# Mutating a nanobody against Cas2

Target, the bacterial CRISPR-associated endonuclease Cas2: MYAIAYDLNTDAAERHGAWAKIARVLESHGFCRQQGSVFYGDENTSAMTCARAVLELYDKYPWFWEVVRDMRMLRISEQDDLLAIVPNRLRLDQQDAA

Starting nanobody: QVQLQESGGGLVQAGGSLRLTCALSERTDSINVLGWFRQPPGKEREFVASLLLMVGPAHYTDSVKGRFTISRDNAENTLYLQMNSLKTEDTAVYYCAASGGLILKDPSGDYYWGQGTQVTVSS

Computed backbone of the complex, before any changes:
């Protein structure tokens, strides 16, 4: 599974409405938001899936190069929810990992 | 470990051409973007050009558009910068860089760096 994480120039991103537009492109390639600028794919996403998403951003948005500061693809073999490992004596209730 | 070694720098007259070469020590399947930076005398390092390997888009800083061309040879594991119509303001130490990310743009990024090659453009 792959994830995409990115960092934008805030002022340029606001001028172009970039957060919503980038999110829509990533979602159209099978990524789902996990945090603000962190999107996870599924078991079928590959490095090529990430590259195609970036290519669409360049093709669709002439401003993308101006706005983006960094973007990375991360190969994810496993993930854990740190809040799910809080000791039982400290928890107010029990939650499933998301 | 990816190691980068630049060559092809030197002294050239304004209006002339030069081709820089960057040899990578191994195949780049963990590397997704390559690029060139430069450090003019007394200035900070600045972005020149980048190439996203999987799909091929190149980006250039405005001052070199139409004059410089970034390219690579997968068979030789080599990155090139063809520099045409050189100007005195192109004088700098040129560095190649490699990253596992998808964007290579910030001069302070955590990249694999070459040692640099001097380019001097005389009037």
């Amino acid at each position: 599974m792959y994830a995409i994480a990115y960092d934008l120039n805030t002022d340029a991103a606001e001028r172009h409405g970039a957060w919503a537009k980038i999110a829509r492109v990533l979602e159209s390639h099978g990524f789902c938001r996990q945090q603000g600028s962190v999107f996870y794919g599924d078991e079928n996403t590959s490095a090529m899936t990430c590259a195609r998403a970036v290519l669409e951003l360049y093709d669709k948005y002439p401003w993308f190069w101006e706005v983006v500061r960094d973007m990375r693809m991360l190969r994810i073999s496993e993930q854990d929810d740190l809040l799910a490992i809080v000791p039982n004596r400290l928890r107010l209730d029990q939650q499933d990992a998301a | 470990q990816v190691q980068l070694q630049e060559s092809g720098g030197g002294l050239v007259q304004a209006g002339g051409s030069l081709r820089l070469t960057c040899a990578l020590s191994e195949r780049t399947d963990s590397i997704n973007v390559l690029g060139w930076f430069r450090q003019p005398p007394g200035k900070e390092r600045e972005f020149v050009a980048s190439l996203l390997l999987m799909v091929g888009p190149a980006h250039y800083t405005d001052s070199v558009k139409g004059r410089f061309t970034i390219s690579r040879d997968n068979a030789e594991n080599t990155l090139y910068l063809q520099m045409n119509s050189l100007k005195t303001e192109d004088t700098a130490v040129y560095y190649c860089a490699a990253s596992g990310g998808l964007i290579l743009k910030d001069p302070s990024g955590d990249y694999y760096w070459g040692q640099g090659t001097q380019v001097t453009v005389s009037s």

The site is a largely hydrophobic helical face running from target Ala47 to Trp65, beside a strand carrying target Asp70 to Met73. The nanobody's CDR2 covers the helical face, CDR3 follows the strand, and framework Phe47 rests on target Trp65. Numbering is sequential along each chain rather than by an antibody scheme.

All structures here, and every gain, loss or lack of change, are computed rather than measured. Each mutant is made from the baseline, the best design so far, and compared with it. Mutations are always in the nanobody.

## The rim and the CDR3 anchor

Mutant 1 combines N32P and S50P. Nanobody Asn32 only grazes target Met73, and nanobody Ser50 grazes target Trp65. Predicted binding is sharply reduced, and the starting design remains the baseline. No reliable complex emerges. Proline restricts the backbone and cannot donate a backbone hydrogen bond, so the mutations may distort the nanobody itself.

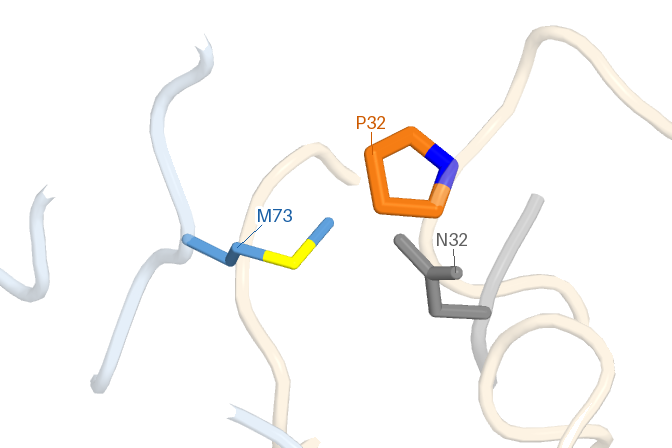
N32P near target Met73, with the old side chain gray, the new one orange and target residues blue. Each close-up shows one of several predicted models, with close polar atoms joined by dashes; the text follows the consensus of the predictions, so the two can differ.

Mutant 2 carries V33T in CDR1 and D106L in CDR3, where neither original residue makes a steady contact. The modelled interaction gets stronger, and both mutations enter the baseline. Nanobody Thr33 stays clear of the target, while Leu106 packs on target Arg69. Leucine can lie along the hydrocarbon stem of an arginine, which makes D106L the likelier contributor, though it is not tested alone.

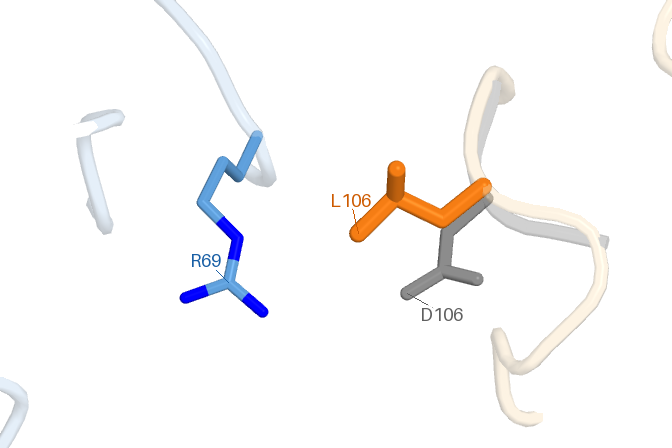
D106L with target Arg69.

Mutant 3 pairs H59Q with L102Y. Nanobody His59 lies against target Tyr58 and Trp65. Nanobody Leu102 contacts target Val54, Met71 and Met73, and its backbone hydrogen-bonds to that of Met71. This mutant ranks far lower and is dropped. Its placement is too uncertain to read contacts from, but glutamine gives up a ring beside aromatic partners, and tyrosine brings a hydroxyl to a greasy patch.

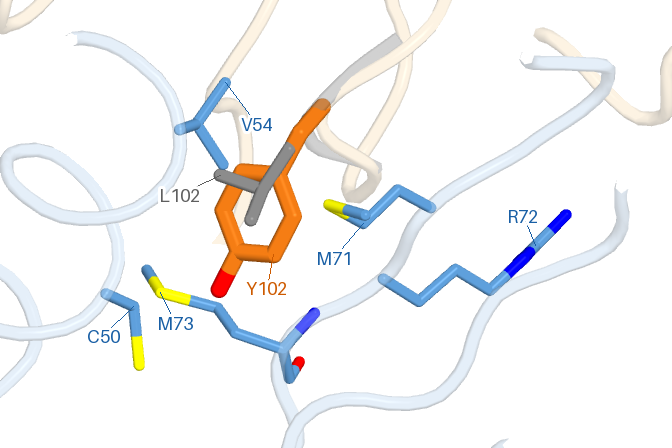
L102Y, laid onto the earlier design's pose, with target Cys50, Val54, Met71, Arg72 and Met73.

Mutant 4 brings together P57F, G100E and L102F. Nanobody Pro57 touches target Tyr58, Gly100 has no steady partner, and Leu102 sits on target Val54, Met71 and Met73. Predicted binding is improved, so all three are carried forward.

Nanobody Phe57 covers target Leu55 as well as Tyr58, while Glu100 only brushes target Arg72. Nanobody Phe102 keeps the backbone bond and extends its reach to target Cys50, Ala51 and Arg72. The unchanged nanobody Ile103 also picks up target Tyr58 and Phe64. Broader hydrophobic coverage is a plausible explanation, but no single mutation can take the credit.

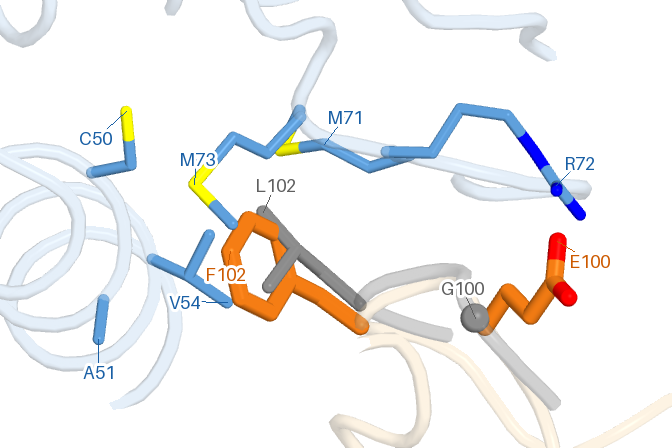
L102F and G100E with target Cys50, Ala51, Val54, Met71, Arg72 and Met73.

## CDR3 along the target strand

Mutant 5 introduces G101I and K105M. Nanobody Gly101 lightly touches target Met71 and Arg72. Nanobody Lys105 packs on target Trp65 and hydrogen-bonds to the backbone of Trp65, Glu66 and Val68. The pair is predicted to diminish binding greatly, and the baseline stands. No dependable pose is found. Methionine has roughly lysine's length but lacks the amino group that donates those bonds, and isoleucine may not fit where glycine does.

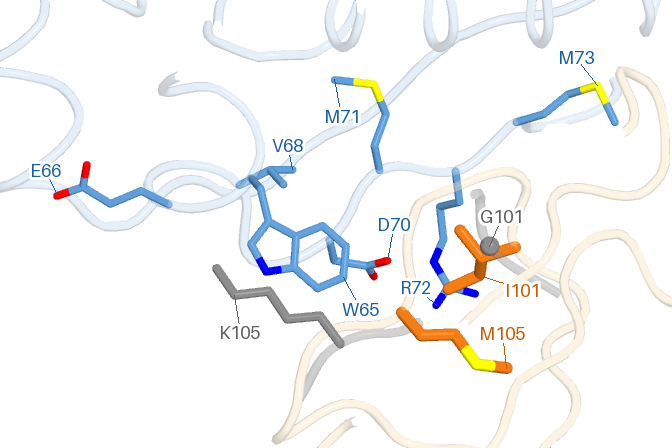
K105M and G101I, laid onto the earlier design's pose, with target Trp65, Glu66, Val68 and Asp70 to Met73.

Mutant 6 has N32L, G101S and K105L. Nanobody Asn32 and Gly101 skim the target strand, while Lys105 bonds to the backbone around target Trp65. The modelled interaction gets much weaker, and nothing is kept.

There are new contacts: nanobody Leu32 packs on target Met73, and Ser101 hydrogen-bonds to target Asp70 and the Met71 backbone. However, nanobody Leu105 retains only the packing on target Trp65. Nanobody Phe47, Leu52 and Leu106 also lose their hold on target Trp65, Val54 and Arg69, respectively. Without the lysine's bonds, the nanobody may settle differently.

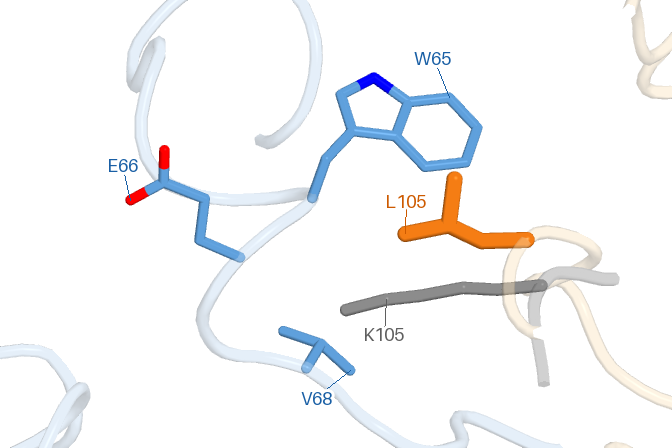
K105L with target Trp65, Glu66 and Val68.

Mutant 7 combines G101S with S99F. Nanobody Gly101 and Ser99 are both in marginal contact with target Arg72. It is predicted to bind worse and is set aside. Nanobody Ser101 makes the same hydrogen bonds as before, Phe99 hardly meets the target, and Leu106 again leaves target Arg69. The serine may shift the loop at a cost its bonds do not repay. The milder loss than in mutant 6 fits a role for nanobody Lys105, although other mutations differ too.

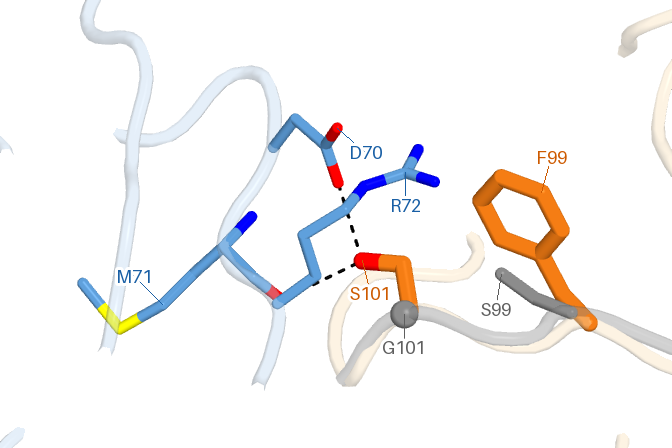
G101S and S99F with target Asp70, Met71 and Arg72.

Mutant 8 carries F57N, L104A and L106Y. Nanobody Phe57 covers target Leu55 and Tyr58, Leu104 grazes target Trp65, and Leu106 lies on target Arg69. Predicted binding falls steeply, leaving the baseline as it is.

Nanobody Tyr106 packs on target Val68 and Arg69, Ala104 makes only glancing contacts, and Asp110 gains a salt bridge to target Arg72. But nanobody Asn57 loses target Tyr58, Ile103 loses target Tyr58 and Phe64, and Leu52 loses target Val54. The gains along the strand apparently cannot replace hydrophobic packing on the helical face.

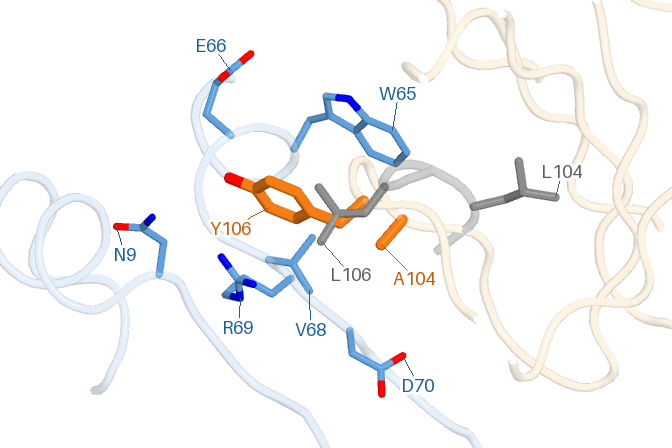
L106Y and L104A with target Asn9, Trp65, Glu66, Val68, Arg69 and Asp70.

Mutant 9 changes neighbours with L104D and K105R. Nanobody Leu104 is at the edge of target Trp65, and Lys105 bonds to the target backbone there. It ranks much lower and is discarded, with no trustworthy pose. Arginine preserves the charge, but its broad, flat tip may not fit where lysine's compact one does. The aspartate could equally be responsible.

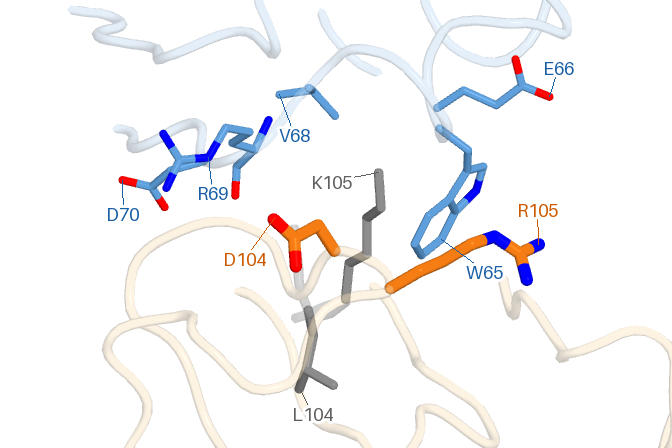
K105R and L104D with target Trp65, Glu66, Val68, Arg69 and Asp70.

Mutant 10 tries S99M and F102W. Nanobody Ser99 brushes target Arg72, and Phe102 fills the patch between target Val54 and Met73. The mutations are predicted to diminish binding substantially and are not retained. Nanobody Met99 remains peripheral. Trp102 keeps the backbone bond and reaches target Ile4, but gives up target Ala51 and Arg72. Nanobody Leu52, Met54 and Ile103 each lose a helical contact, suggesting that the larger ring pushes the surrounding interface out of place.

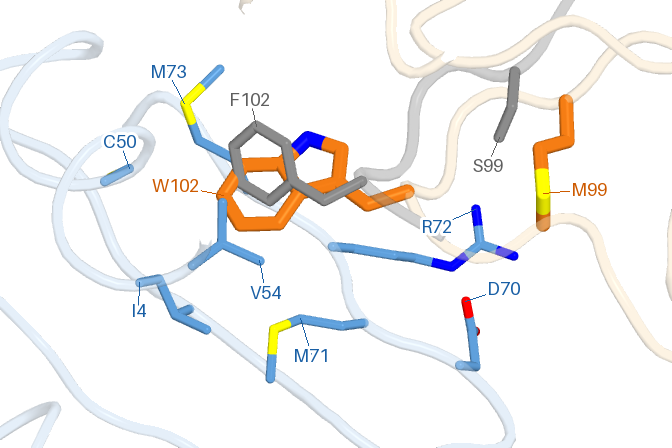
F102W and S99M with target Ile4, Cys50, Val54 and Asp70 to Met73.

Mutant 11 joins F102R and K105F, replacing the nanobody's ring on target Val54, Met71 and Met73 and its lysine at target Trp65. The modelled interaction gets far weaker, so the baseline holds. The complex cannot be placed with confidence. Either mutation could explain this, since one puts a charge on a hydrophobic patch and the other removes a hydrogen-bond donor.

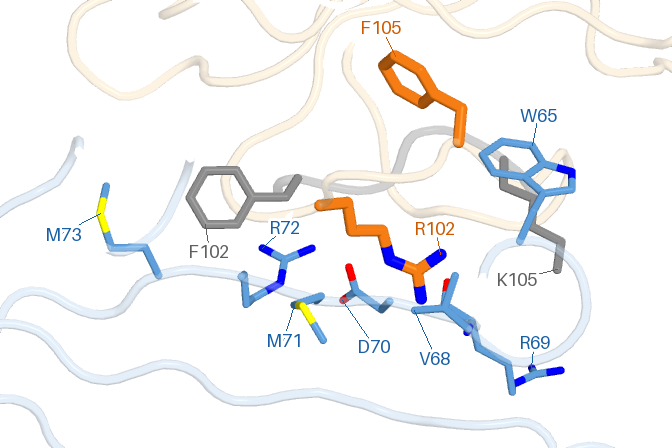
F102R and K105F, laid onto the earlier design's pose, with target Trp65 and Val68 to Met73.

## CDR2 and the helical face

Mutant 12 pairs V55L with K105F. Nanobody Val55 sits on target Ala51 and Leu55, and Lys105 bonds to the target backbone from Trp65 to Val68. Predicted binding is greatly reduced, and both mutations are dropped. Again there is no reliable pose. Loss of the lysine is the feature shared with mutant 11, though leucine could also crowd the helix.

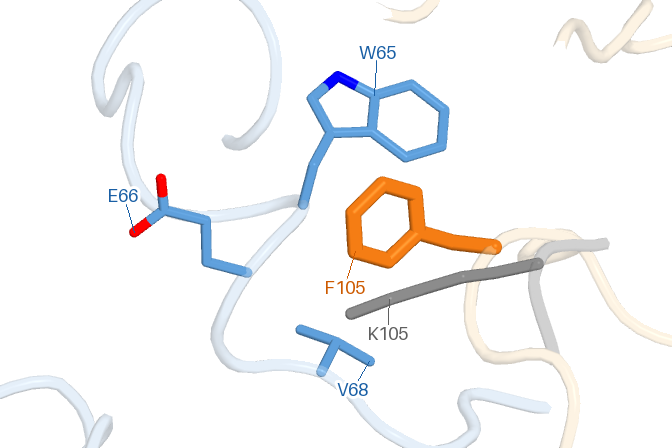
K105F with target Trp65, Glu66 and Val68.

Mutant 13 carries G56D and F102L. Nanobody Gly56 has no steady contact, while Phe102 spans target Cys50, Ala51, Val54 and Met71 to Met73. The pair is predicted to boost binding and becomes part of the baseline.

Nanobody Asp56 makes no steady contact either. The restored Leu102 lets go of target Cys50 and Ala51 but keeps the remaining packing and the backbone bond. The contacts do not explain the gain. They do caution against crediting the improvement in mutant 4 to nanobody Phe102.

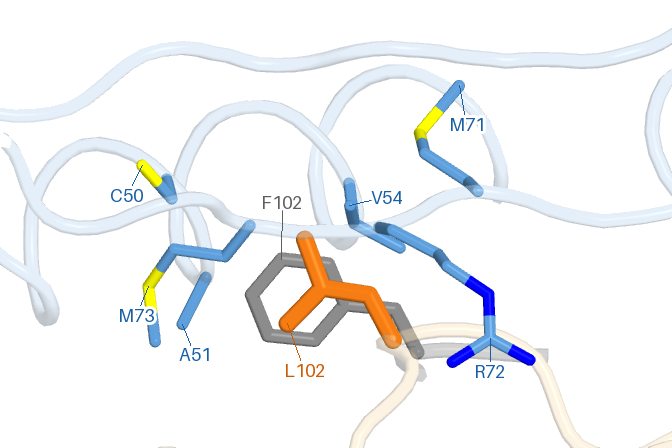
F102L with target Cys50, Ala51, Val54, Met71, Arg72 and Met73.

Mutant 14 combines N32D and L102Y. Nanobody Asn32 grazes target Met73, and Leu102 rests on target Val54 and Met71 to Met73. It is predicted to bind much worse and is not kept.

Nanobody Asp32 stays marginal. Tyr102 retains the backbone bond but trades packing on target Met71 and Arg72 for Cys50 and Ala51. Nanobody Leu52, Val55 and His59 lose target Val54, Ala51 and Tyr58, respectively. Since this patch accepts phenylalanine, the hydroxyl is a reasonable suspect here and in mutant 3.

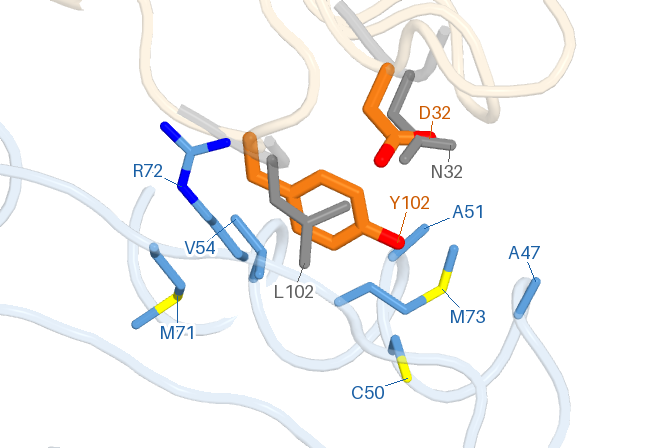
L102Y and N32D with target Ala47, Cys50, Ala51, Val54, Met71, Arg72 and Met73.

Mutant 15 has L52W, I103Y and L104M. Nanobody Leu52 touches target Val54, and Leu104 skims target Trp65. Nanobody Ile103 nestles among target Tyr58, Phe64, Val68, Asp70 and Met71. This design ranks far lower and is abandoned. No convincing complex forms, perhaps because the large rings overfill spaces suited to aliphatic side chains.

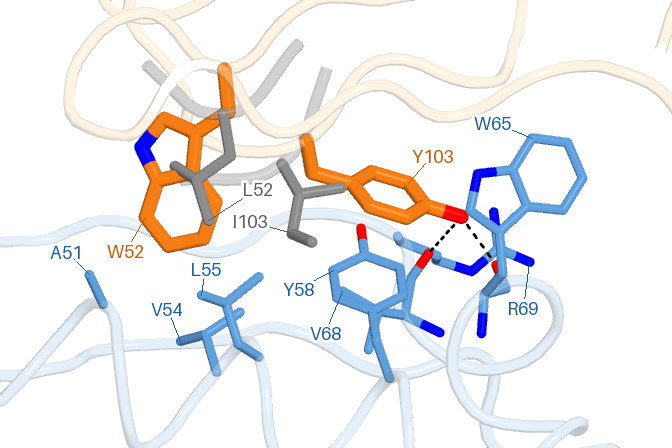
I103Y and L52W with target Ala51, Val54, Leu55, Tyr58, Trp65, Val68 and Arg69.

Mutant 16 makes the conservative mutations L52I and V55A. Nanobody Leu52 contacts target Val54, and Val55 contacts target Ala51 and Leu55. The modelled interaction gets weaker, and the baseline is retained. Nanobody Ile52 now only skims the helix, and Ala55 loses target Ala51. Nanobody Leu102 also exchanges packing on target Met71 and Arg72 for Cys50. Side-chain shape and reach appear to matter even when the chemistry stays hydrophobic.

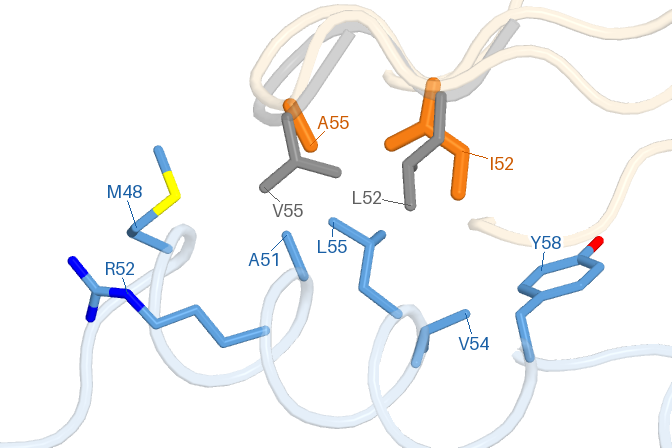
V55A and L52I with target Met48, Ala51, Arg52, Val54, Leu55 and Tyr58.

Mutant 17 carries F57L, H59V and K105V. Nanobody Phe57 lies on target Leu55 and Tyr58, His59 on target Tyr58 and Trp65, and Lys105 bonds to the backbone of target Trp65 and Val68. Predicted binding drops sharply, and none is carried forward. All the replacements keep their packing partners, but nanobody Val105 cannot make the hydrogen bonds, and Ile103 loses target Asp70. Packing alone seems insufficient at nanobody position 105.

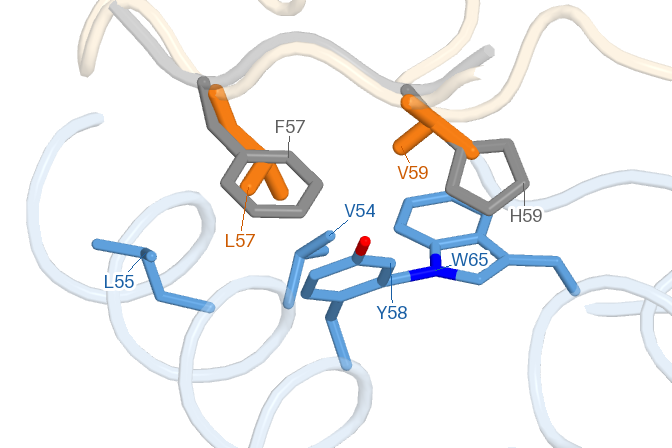
F57L and H59V with target Val54, Leu55, Tyr58 and Trp65.

Mutant 18 pairs F57L with L104M. Nanobody Phe57 covers target Leu55 and Tyr58, while Leu104 just reaches target Trp65. It is predicted to bind worse, so the baseline stays. Both new residues keep the old partners. Nanobody His59 gains a hydrogen bond to target Trp65 but loses Tyr58, and nanobody Val55 loses target Leu55. The aromatic ring may help seat CDR2 as a whole. The smaller loss than in mutant 17 suggests that H59V, K105V or both add to the penalty there.

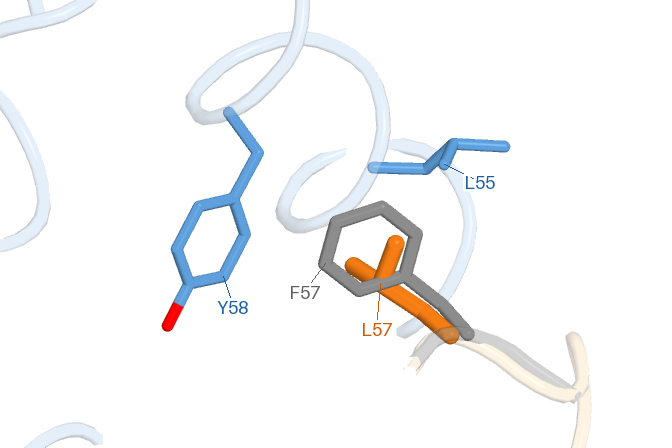
F57L with target Leu55 and Tyr58.

Mutant 19 introduces M54V and L102S. Nanobody Met54 stretches across target Ala47, Met48, Ala51 and Met73, and Leu102 covers target Val54 and Met71 to Met73. The modelled interaction gets much weaker, and the mutant is dropped. Its pose is unreliable. Shortening both side chains probably leaves the hydrophobic surface between helix and strand poorly covered.

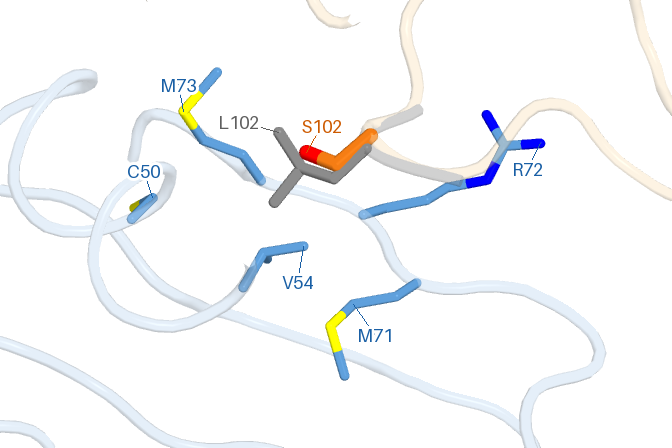
L102S with target Cys50, Val54, Met71, Arg72 and Met73.

## What the predictions favor on Cas2

The best design is mutant 13, which has a confidently modelled interface and ranks far higher than the start. It carries V33T, G56D, P57F, G100E and D106L, with nanobody position 102 back at leucine.

Final nanobody: QVQLQESGGGLVQAGGSLRLTCALSERTDSINTLGWFRQPPGKEREFVASLLLMVDFAHYTDSVKGRFTISRDNAENTLYLQMNSLKTEDTAVYYCAASEGLILKLPSGDYYWGQGTQVTVSS

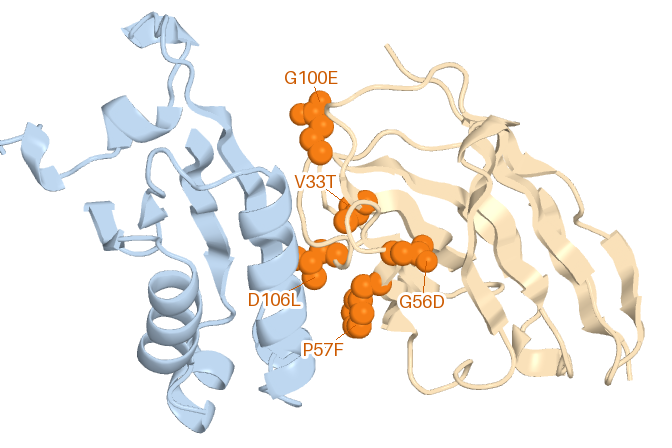
The final complex, with the target pale blue, the nanobody pale orange and side chains that differ from the start as orange spheres.

Because mutations always come in groups, preferences at single positions are inferences. On the helical face, the predictions favor a close hydrophobic fit: leucine at nanobody position 52, a long methionine at 54, valine at 55 and an aromatic ring at 57. Nanobody His59 and Phe47 complete the cover over target Tyr58 and Trp65.

Along the strand, they favor leucine or phenylalanine at nanobody position 102, with its backbone bonded to target Met71. Isoleucine suits nanobody position 103, and leucine at 106 adds packing on target Arg69. The most consistent polar preference is nanobody Lys105, which lies on target Trp65 and bonds to the nearby backbone. Every mutant replacing it, even with arginine, ranks far lower.

The predictions argue against polar, charged or oversized side chains at nanobody position 102, large rings at 52 and 103, and trimming the hydrophobic residues of CDR2. They also disfavor gaining a peripheral hydrogen bond or salt bridge at the expense of the central packing.